# Fitting a nanobody to the C-terminal end of ribosomal protein uS7

The surface this nanobody covers is a short, largely helical stretch at the C-terminal end of small ribosomal subunit protein uS7 from Mesomycoplasma hyopneumoniae. Phenylalanines, alanines and a methionine form a greasy patch, bordered by lysines, a glutamate and a histidine.

Target sequence: MSRKKQAPVRNVLADPVFNSKLITKAINCTMLEGKKTTAQNILYSAFKLVEEKLQKDALEVFRQAVKNVTPLTEVRSRRIGGTNYQVPMEVRQKRQQTLALRWLILFARKRNEKTMIVKLANEIIDAYNKTGGAFKKKEDTHKMAEANRAFAHFKW

Starting nanobody: EVQLVESGGGLVQPGRSLTLSCAASGFTVSTYGMGWYRQAPGKQRELVAAIAYDVTFYADSVKGRFTISRDNAKNSIYLQMNSLRPEDTALYYCAALSLRTGQFYWGQGTQVTVSS

Folding the sequences together gives this model.
């Protein structure tokens, strides 16, 4: 009787606004100290650099970069009876995109280029090419989950 | 043919250290899950430590005292055992798990005895 869908996620993400929702989420992840206009300028200027360097539509490159760094599995620490367990779990679809965007911004910031615009452009390009810090983070997250799945077989 | 050969066991005094080795052949250790088990007389075999994808696991009874490692160039795994206790006395087995098929393989074991 009380079965329900994740209506906010489905209704908001399913229409043509989805592409603008991705950009809105990326701006929010880029934002520091509530400075939305600065974050918008950084993201849009990074897209221009991506187009210049790759000769491709920046939004399509960005979508593919996000897909390439999107985690499907992760481990969660679970405390049972005072003992911590590392449990492999599928990443919920909403969290998948959140992690991918967060990692792109985080690892862009860790780069050594002069401006955040150049850092972000280069991280997007690297992720598109299946390299860079965010992509490595995704691969390491999957390795941890796979290892902990294997450890369950050892414990039999 | 998969083979696992353990070595390095022996008699040691409590509080001392010992390093076990497991040489693998017939497969590449980096493509398998590798582990150390032990079995004391009259007890069930228990997992001590494991390594897969450069991630490690340790049983609570040995955590902080034992370290598993892998050397891909020598196709081997090791168990560094520090601060040994009499309850660590057991036959120690190397085990390999195919991450593709789930098939297990076992060595013949090496004896570790911790006694005054």
């Amino acid at each position: 009787m009380s079965r329900k869908k994740q209506a906010p996620v489905r209704n908001v993400l399913a229409d043509p606004v989805f592409n603008s929702k991705l950009i809105t989420k990326a701006i929010n992840c880029t934002m520091l100290e509530g400075k939305k206009t600065t974050a918008q300028n950084i993201l849009y200027s990074a897209f221009k650099l991506v187009e210049e360097k790759l000769q491709k539509d920046a939004l399509e490159v960005f979508r593919q970069a996000v897909k390439n760094v999107t985690p499907l599995t992760e481990v969660r620490s679970r405390r049972i009876g005072g003992t911590n367990y590392q449990v492999p779990m599928e990443v919920r679809q909403k969290r998948q995109q959140t992690l991918a965007l967060r990692w792109l911004i985080l690892f862009a910031r860790k780069r050594n280029e002069k401006t955040m615009i150049v850092k972000l452009a280069n991280e997007i390009i690297d992720a598109y090419n299946k390299t860079g810090g965010a992509f490595k983070k995704k691969e390491d997250t999957h390795k941890m989950a796979e290892a902990n799945r294997a450890f369950a077989h050892f414990k039999w | 043919e998969v083979q696992l050969v353990e070595s390095g066991g022996g008699l040691v005094q409590p509080g001392r250290s010992l390093t076990l080795s497991c040489a693998a052949s017939g497969f590449t250790v980096s493509t398998y899950g590798m582990g150390w088990y032990r079995q004391a007389p009259g007890k069930q075999r228990e997992l001590v430590a494991a390594i897969a994808y450069d991630v490690t696991f340790y049983a609570d009874s040995v955590k902080g005292r034992f370290t598993i490692s892998r050397d891909n160039a020598k196709n081997s795994i090791y168990l560094q055992m520090n601060s040994l206790r009499p309850e660590d006395t057991a036959l120690y087995y190397c085990a390999a798990l195919s991450l593709r098929t789930g098939q297990f393989y076992w060595g013949q074991g090496t004896q570790v005895t911790v006694s005054s």

Every structure here, and every verdict on whether binding improves, worsens or holds, comes from computation rather than experiment. Each step makes substitutions in the baseline, the best design so far. Residues are numbered sequentially along each chain, without an antibody numbering scheme.

At the start, the binder's CDR2 loop lies along the target from Lys143 to Lys155. Framework residues Tyr37 and Leu47 join Leu97 and Phe104 of CDR3 around target Phe154.

## CDR2 and its neighbors on the helix face

Step 1 is Y53E+T56Y. Binder Tyr53 rests against target Lys143, Glu146 and Ala147, while Thr56 grazes Phe151. Predicted affinity falls. The model cannot place this variant reliably, so there are no trustworthy contacts to show which substitution is responsible.

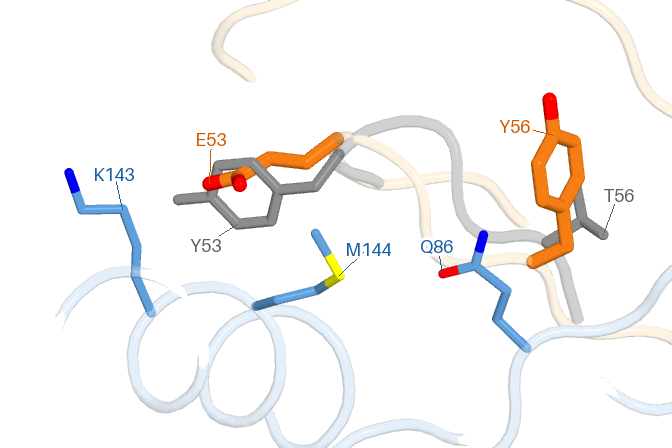
Y53E+T56Y with target Gln86, Lys143 and Met144, the old binder overlaid on the new pose; old side chains are gray, new ones orange and target residues blue. The close-ups each come from a single predicted structure, whose polar contacts are dashed; only those that persist from model to model count as bonds in the text.

Step 2 tries G33Y+V55E. Gly33 in CDR1 only brushes target Phe154, whereas binder Val55 sits on Met144, Ala147 and Phe151. The variant is expected to be a weaker binder, and its position is uncertain. A carboxylate may suit that nonpolar patch poorly, and tyrosine may crowd the space beside Phe154.

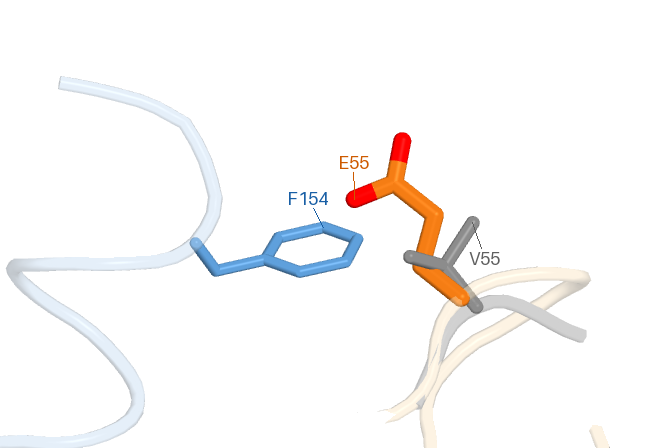
V55E in overlay, with target Phe154.

Step 3 is G33A+A52L. Binder Gly33 is at the edge of target Phe154, and Ala52 touches Ala147 and Phe151. Predicted affinity rises sharply, and both substitutions enter the baseline. Ala33 now presses against Phe154, while Leu52 keeps the alanine's contacts and reaches Glu146. The added hydrocarbon probably fills gaps at the interface, though the two contributions cannot be separated.

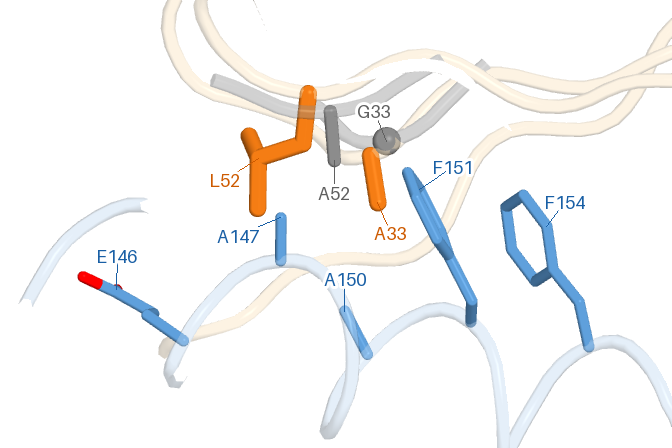
G33A+A52L with target Glu146, Ala147, Ala150, Phe151 and Phe154.

Step 4, V55K+T56S, replaces the valine on target Met144, Ala147 and Phe151 and the threonine that skims Phe151. The calculation strongly disfavors it and finds no dependable arrangement. Burying a charge at position 55 is again a plausible cost, although serine may contribute.

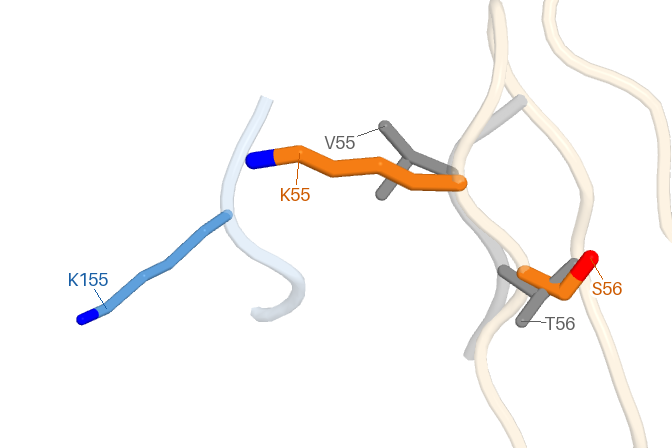
V55K+T56S in overlay, with target Lys155.

## The charged rim

Step 5 makes D54E+S98N, at two binder positions with no lasting target contact. Predicted affinity is essentially unchanged, so the baseline stays. The longer Glu54 forms a salt bridge with target Lys143, Asn98 remains unengaged, and CDR3 contacts shift from His153 toward Trp156 and Ala150. An exposed salt bridge may earn little because water already solvates both charges.

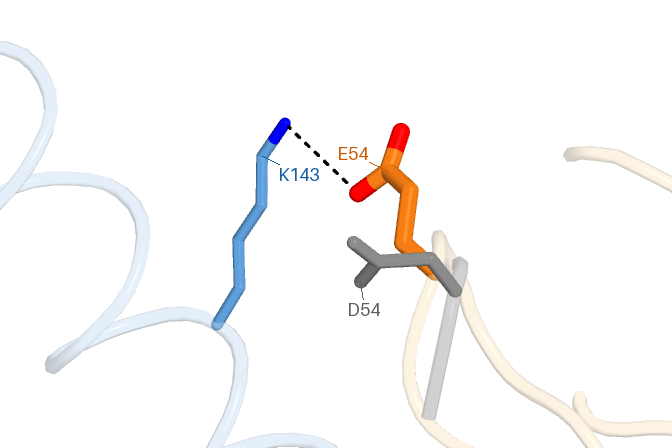
D54E with target Lys143.

Step 6 is Y53H+F57D. In the baseline, Tyr53 touches target Lys143 and hydrogen bonds to Glu146, and Phe57 lies against Phe151 and Lys155. The pair is computed to be about neutral and is not kept. His53 preserves the hydrogen bond, while Asp57 still meets Phe151 and forms a salt bridge with Lys155, perhaps offsetting the lost ring.

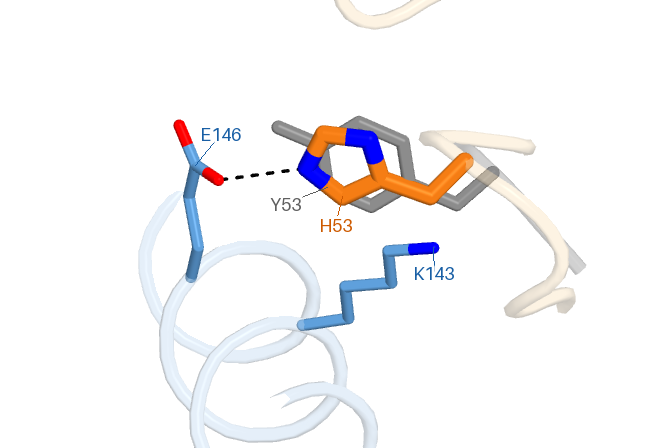
Y53H with target Lys143 and Glu146.

Step 7, Y53H+F57P, replaces the same tyrosine beside target Lys143 and Glu146 and the same phenylalanine on Phe151 and Lys155. By the model, this variant is probably less likely to bind. Pro57 retains Phe151 but trades Lys155 for Trp156. Only position 57 differs from step 6, so proline's constrained backbone or the missing lysine contact may be the cost.

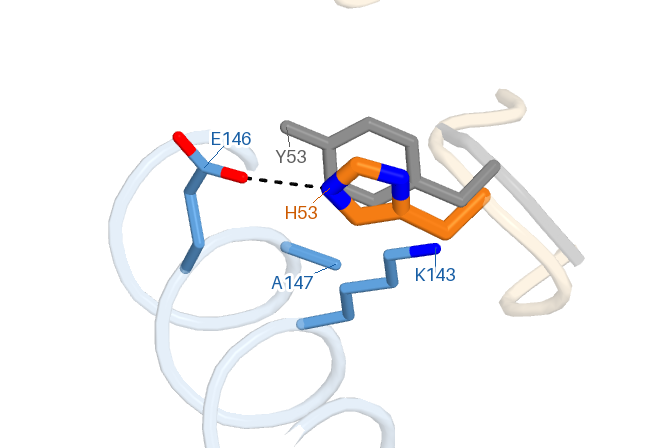
Y53H with target Lys143, Glu146 and Ala147.

## CDR3 and CDR2 along the hydrophobic patch

Step 8 brings L99Y+F104V. Binder Leu99 lightly contacts target Glu146 and Ala150, and Phe104 leans on His153 and Phe154. Predicted affinity holds about level, leaving the baseline in place. Tyr99 lies against Ala150 and hydrogen bonds to Arg149, Val104 meets Trp156 instead of the old partners, and the backbone of binder Gly102 bonds to His153. Gains and losses seem to cancel.

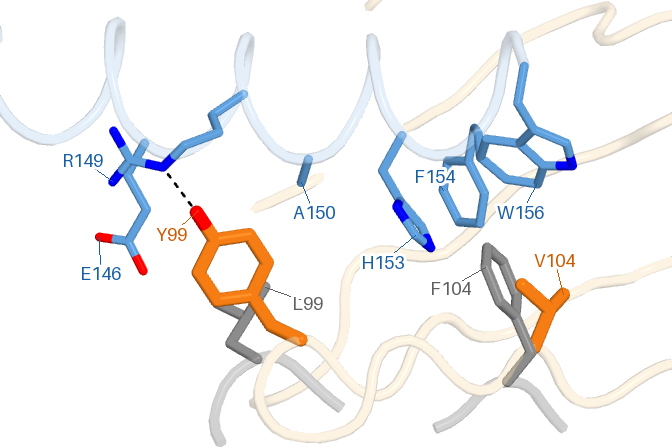
L99Y+F104V with target Glu146, Arg149, Ala150, His153, Phe154 and Trp156.

Step 9 is Y53H+V55I, changing the tyrosine bonded to target Glu146 and the valine on Met144, Ala147 and Phe151. It is computed to be unfavorable. Both new residues keep those partners, while binder Asp54 pairs with target Lys136 but also approaches the like-charged Asp140. Histidine is tolerated in step 6, so isoleucine's extra carbon may be nudging the loop out of place.

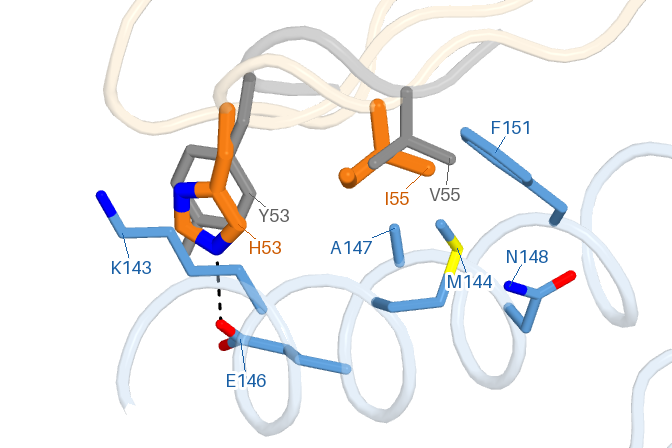
Y53H+V55I with target Lys143, Met144, Glu146, Ala147, Asn148 and Phe151.

Step 10 tries L52V+L99H. Binder Leu52 spans target Glu146, Ala147 and Phe151, while Leu99 skims Glu146 and Ala150. Predicted affinity falls steeply, and no reliable complex emerges. Valine is shorter and branches next to the backbone, so it may fit the helix poorly, but the histidine could also be responsible.

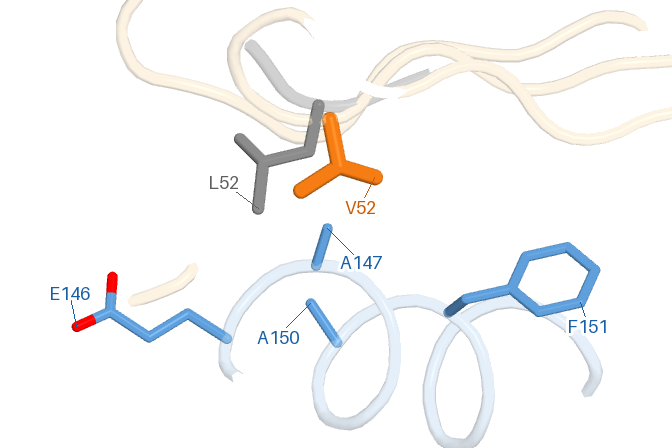
L52V with target Glu146, Ala147, Ala150 and Phe151.

## Around Glu146 and Phe151

Step 11 is T28S+Y53H. Thr28 in CDR1 has no stable target partner, and Tyr53 contacts target Lys143 and Glu146. The calculation shows no real preference, and neither substitution is retained. Ser28 stays out of the interface and His53 supplies the hydrogen bond to Glu146, though binder Leu52 loses touch with Phe151. Histidine looks like an even swap.

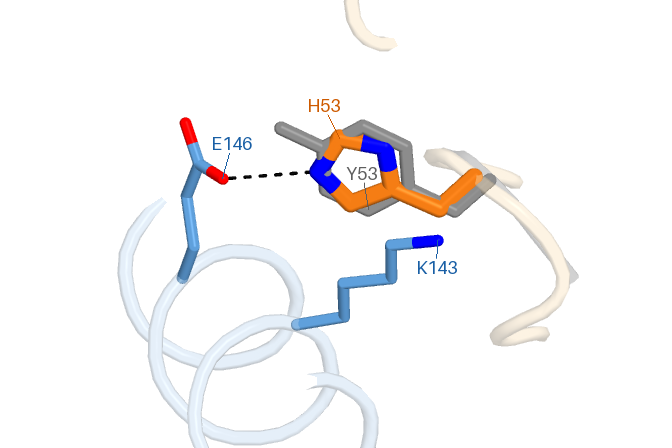
Y53H beside target Lys143 and Glu146.

Step 12, L52Y+F57L, alters the leucine across target Glu146, Ala147 and Phe151 and the phenylalanine on Phe151 and Lys155. The variant is expected to bind about as well as the baseline, which stands. Both positions keep their partners, Tyr52 adds a hydrogen bond to Glu146, and binder Tyr37 gains one to Trp156. These bonds may only repay the cost of displacing water.

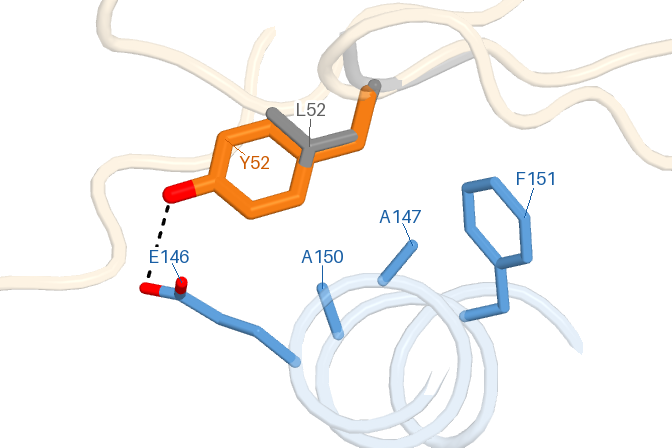
L52Y with target Glu146, Ala147, Ala150 and Phe151.

Step 13 combines Y53H+F57L, at the binder residues touching target Lys143 and Glu146, and Phe151 and Lys155, respectively. Predicted affinity rises slightly, and both join the baseline. His53 holds the Glu146 hydrogen bond and Leu57 rests on Phe151. Steps 6 and 7 differ from this only at position 57, so leucine outperforms aspartate and proline there, perhaps as a better nonpolar match for the ring.

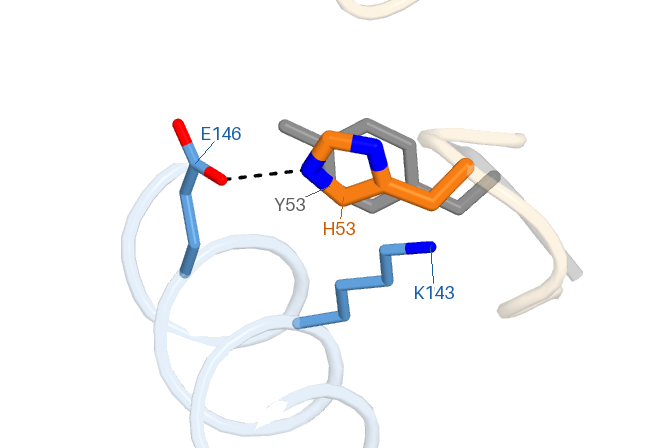
Y53H alongside target Lys143 and Glu146.

## From Phe151 to His153 and Phe154

Step 14 is T56L+L97I. Binder Thr56 has only glancing contact with target Phe151, while Leu97 nestles against His153 and Phe154. This is expected to be a much weaker binder, and its placement is unreliable. Moving the branch point at position 97 may spoil a close fit, or losing threonine may unsettle CDR2.

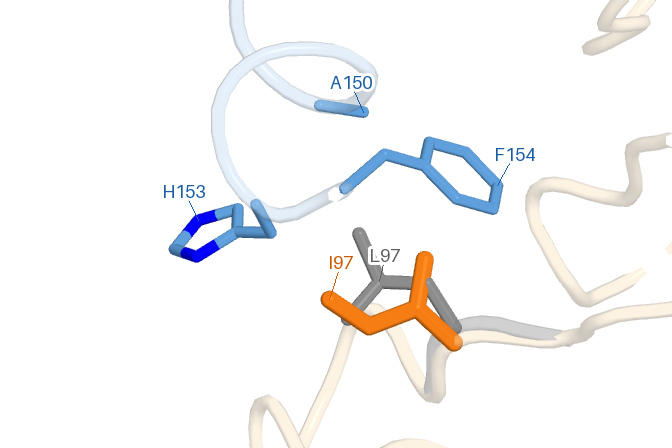
L97I in overlay, with target Ala150, His153 and Phe154.

Step 15 makes L57N+Q103R. Binder Leu57 touches target Phe151, and Gln103 has no persistent partner. The pair is disfavored by the calculation. Asn57 still meets Phe151 and Arg103 engages nothing steadily, but binder Leu97 and Phe104 both lose His153. That loosening may matter, though the contacts do not reveal which substitution causes it.

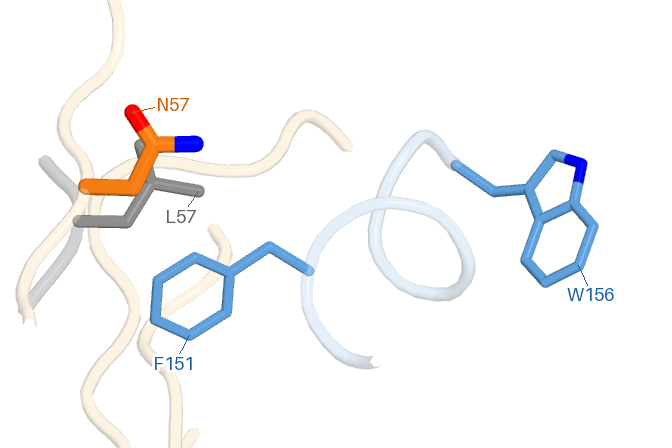
L57N with target Phe151 and Trp156.

Step 16 is L52Y+T56M, replacing the leucine on target Glu146, Ala147 and Phe151 and the threonine at the margin of Phe151. Predicted affinity falls. Tyr52 again bonds to Glu146, but binder His53 loses its own bond there, and Met56 remains marginal. The two rings may compete for the glutamate, or the loop may depend on threonine.

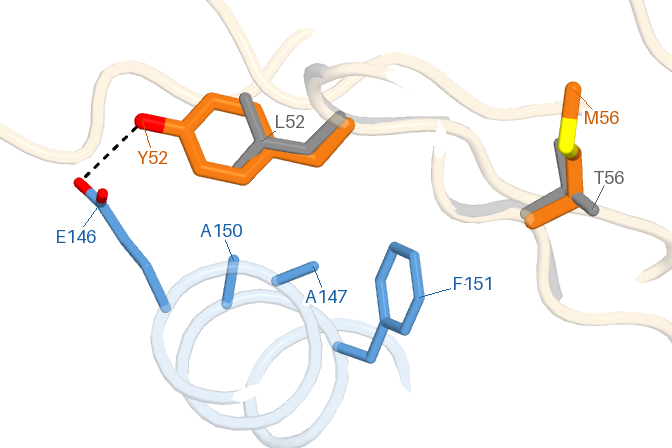
L52Y+T56M with target Glu146, Ala147, Ala150 and Phe151.

## The flanks and center of the site

Step 17 tries D54E+G102L. Binder Asp54 lies near the negative charge of target Asp140, and Gly102 makes no consistent contact. The calculation favors the pair, which is carried into the baseline. Leu102 now lies against His153, while Glu54 leaves Asp140 and just brushes Lys143. D54E brings no gain alongside S98N in step 5, which points toward the new leucine contact, but relief of charge repulsion may also help.

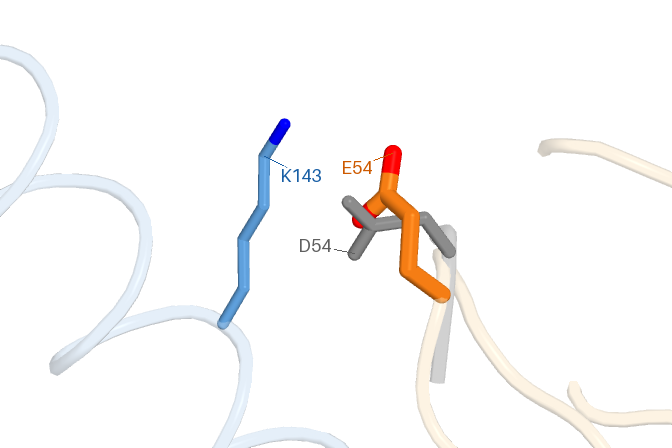
D54E beside target Lys143.

Step 18 is A50F+V55W. Binder Ala50 is tucked against target Phe151 and Phe154, and Val55 against Met144, Ala147 and Phe151. By the model, the variant is far less likely to bind, and it has no convincing docked position. Large rings probably overfill places where small side chains already reach the target.

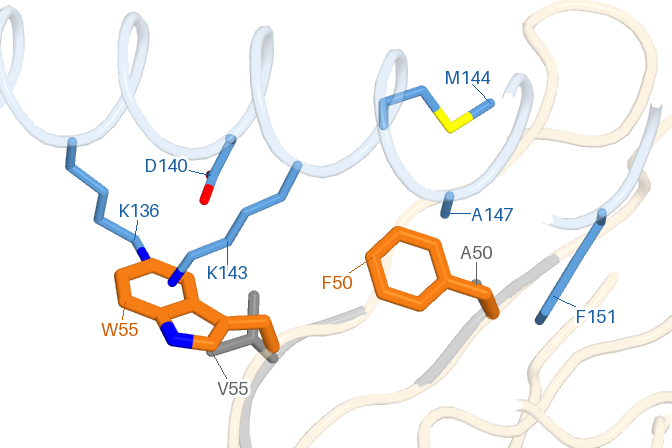
A50F+V55W in overlay, with target Lys136, Asp140, Lys143, Met144, Ala147 and Phe151.

## The whole interface

The best design is the baseline from step 17, carrying G33A+A52L+Y53H+D54E+F57L+G102L. It is expected to be a far stronger binder than the starting nanobody, with moderate confidence in the modelled interface.

Final nanobody: EVQLVESGGGLVQPGRSLTLSCAASGFTVSTYAMGWYRQAPGKQRELVAAILHEVTLYADSVKGRFTISRDNAKNSIYLQMNSLRPEDTALYYCAALSLRTLQFYWGQGTQVTVSS

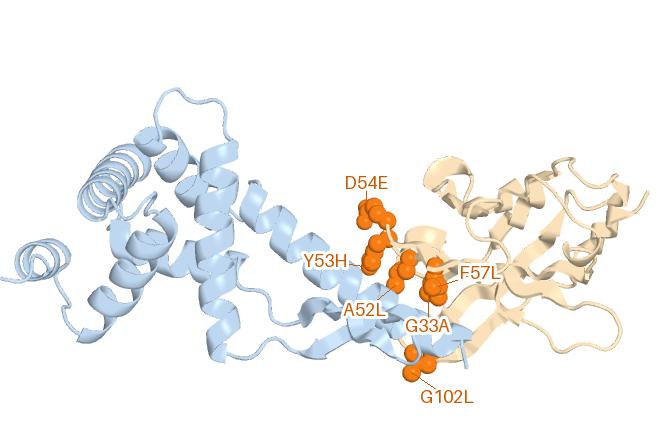
The final complex, with the target pale blue, the binder pale orange and side chains that differ from the start as orange spheres.

The predictions favor a close, mostly nonpolar fit around target Phe151 and Phe154. Binder Ala33, Tyr37, Leu47, Ala50, Leu97 and Phe104 surround Phe154, with Tyr37 also hydrogen bonding to its backbone. Ala50, Leu52, Val55 and Leu57 cover Phe151. The clearest predicted gains come from pairs that add hydrocarbon where glycine or alanine seems to leave room: alanine at 33, leucine at 52, and leucine at 102 against target His153.

At the rim, the model accepts histidine or tyrosine at binder position 53 as a hydrogen bond donor to target Glu146, and glutamate at 54 near Lys143. Variants that add salt bridges or hydrogen bonds bring no clear predicted benefit.

The calculations argue for keeping binder Val55 and Thr56, since every variant that changes either is disfavored. They also caution against bulk at 50, tyrosine at 33, valine at 52, isoleucine at 97 and probably proline at 57, though each is tested with a second substitution. Overall, they favor small to medium aliphatic side chains on the target's greasy patch, with charges left at its edge.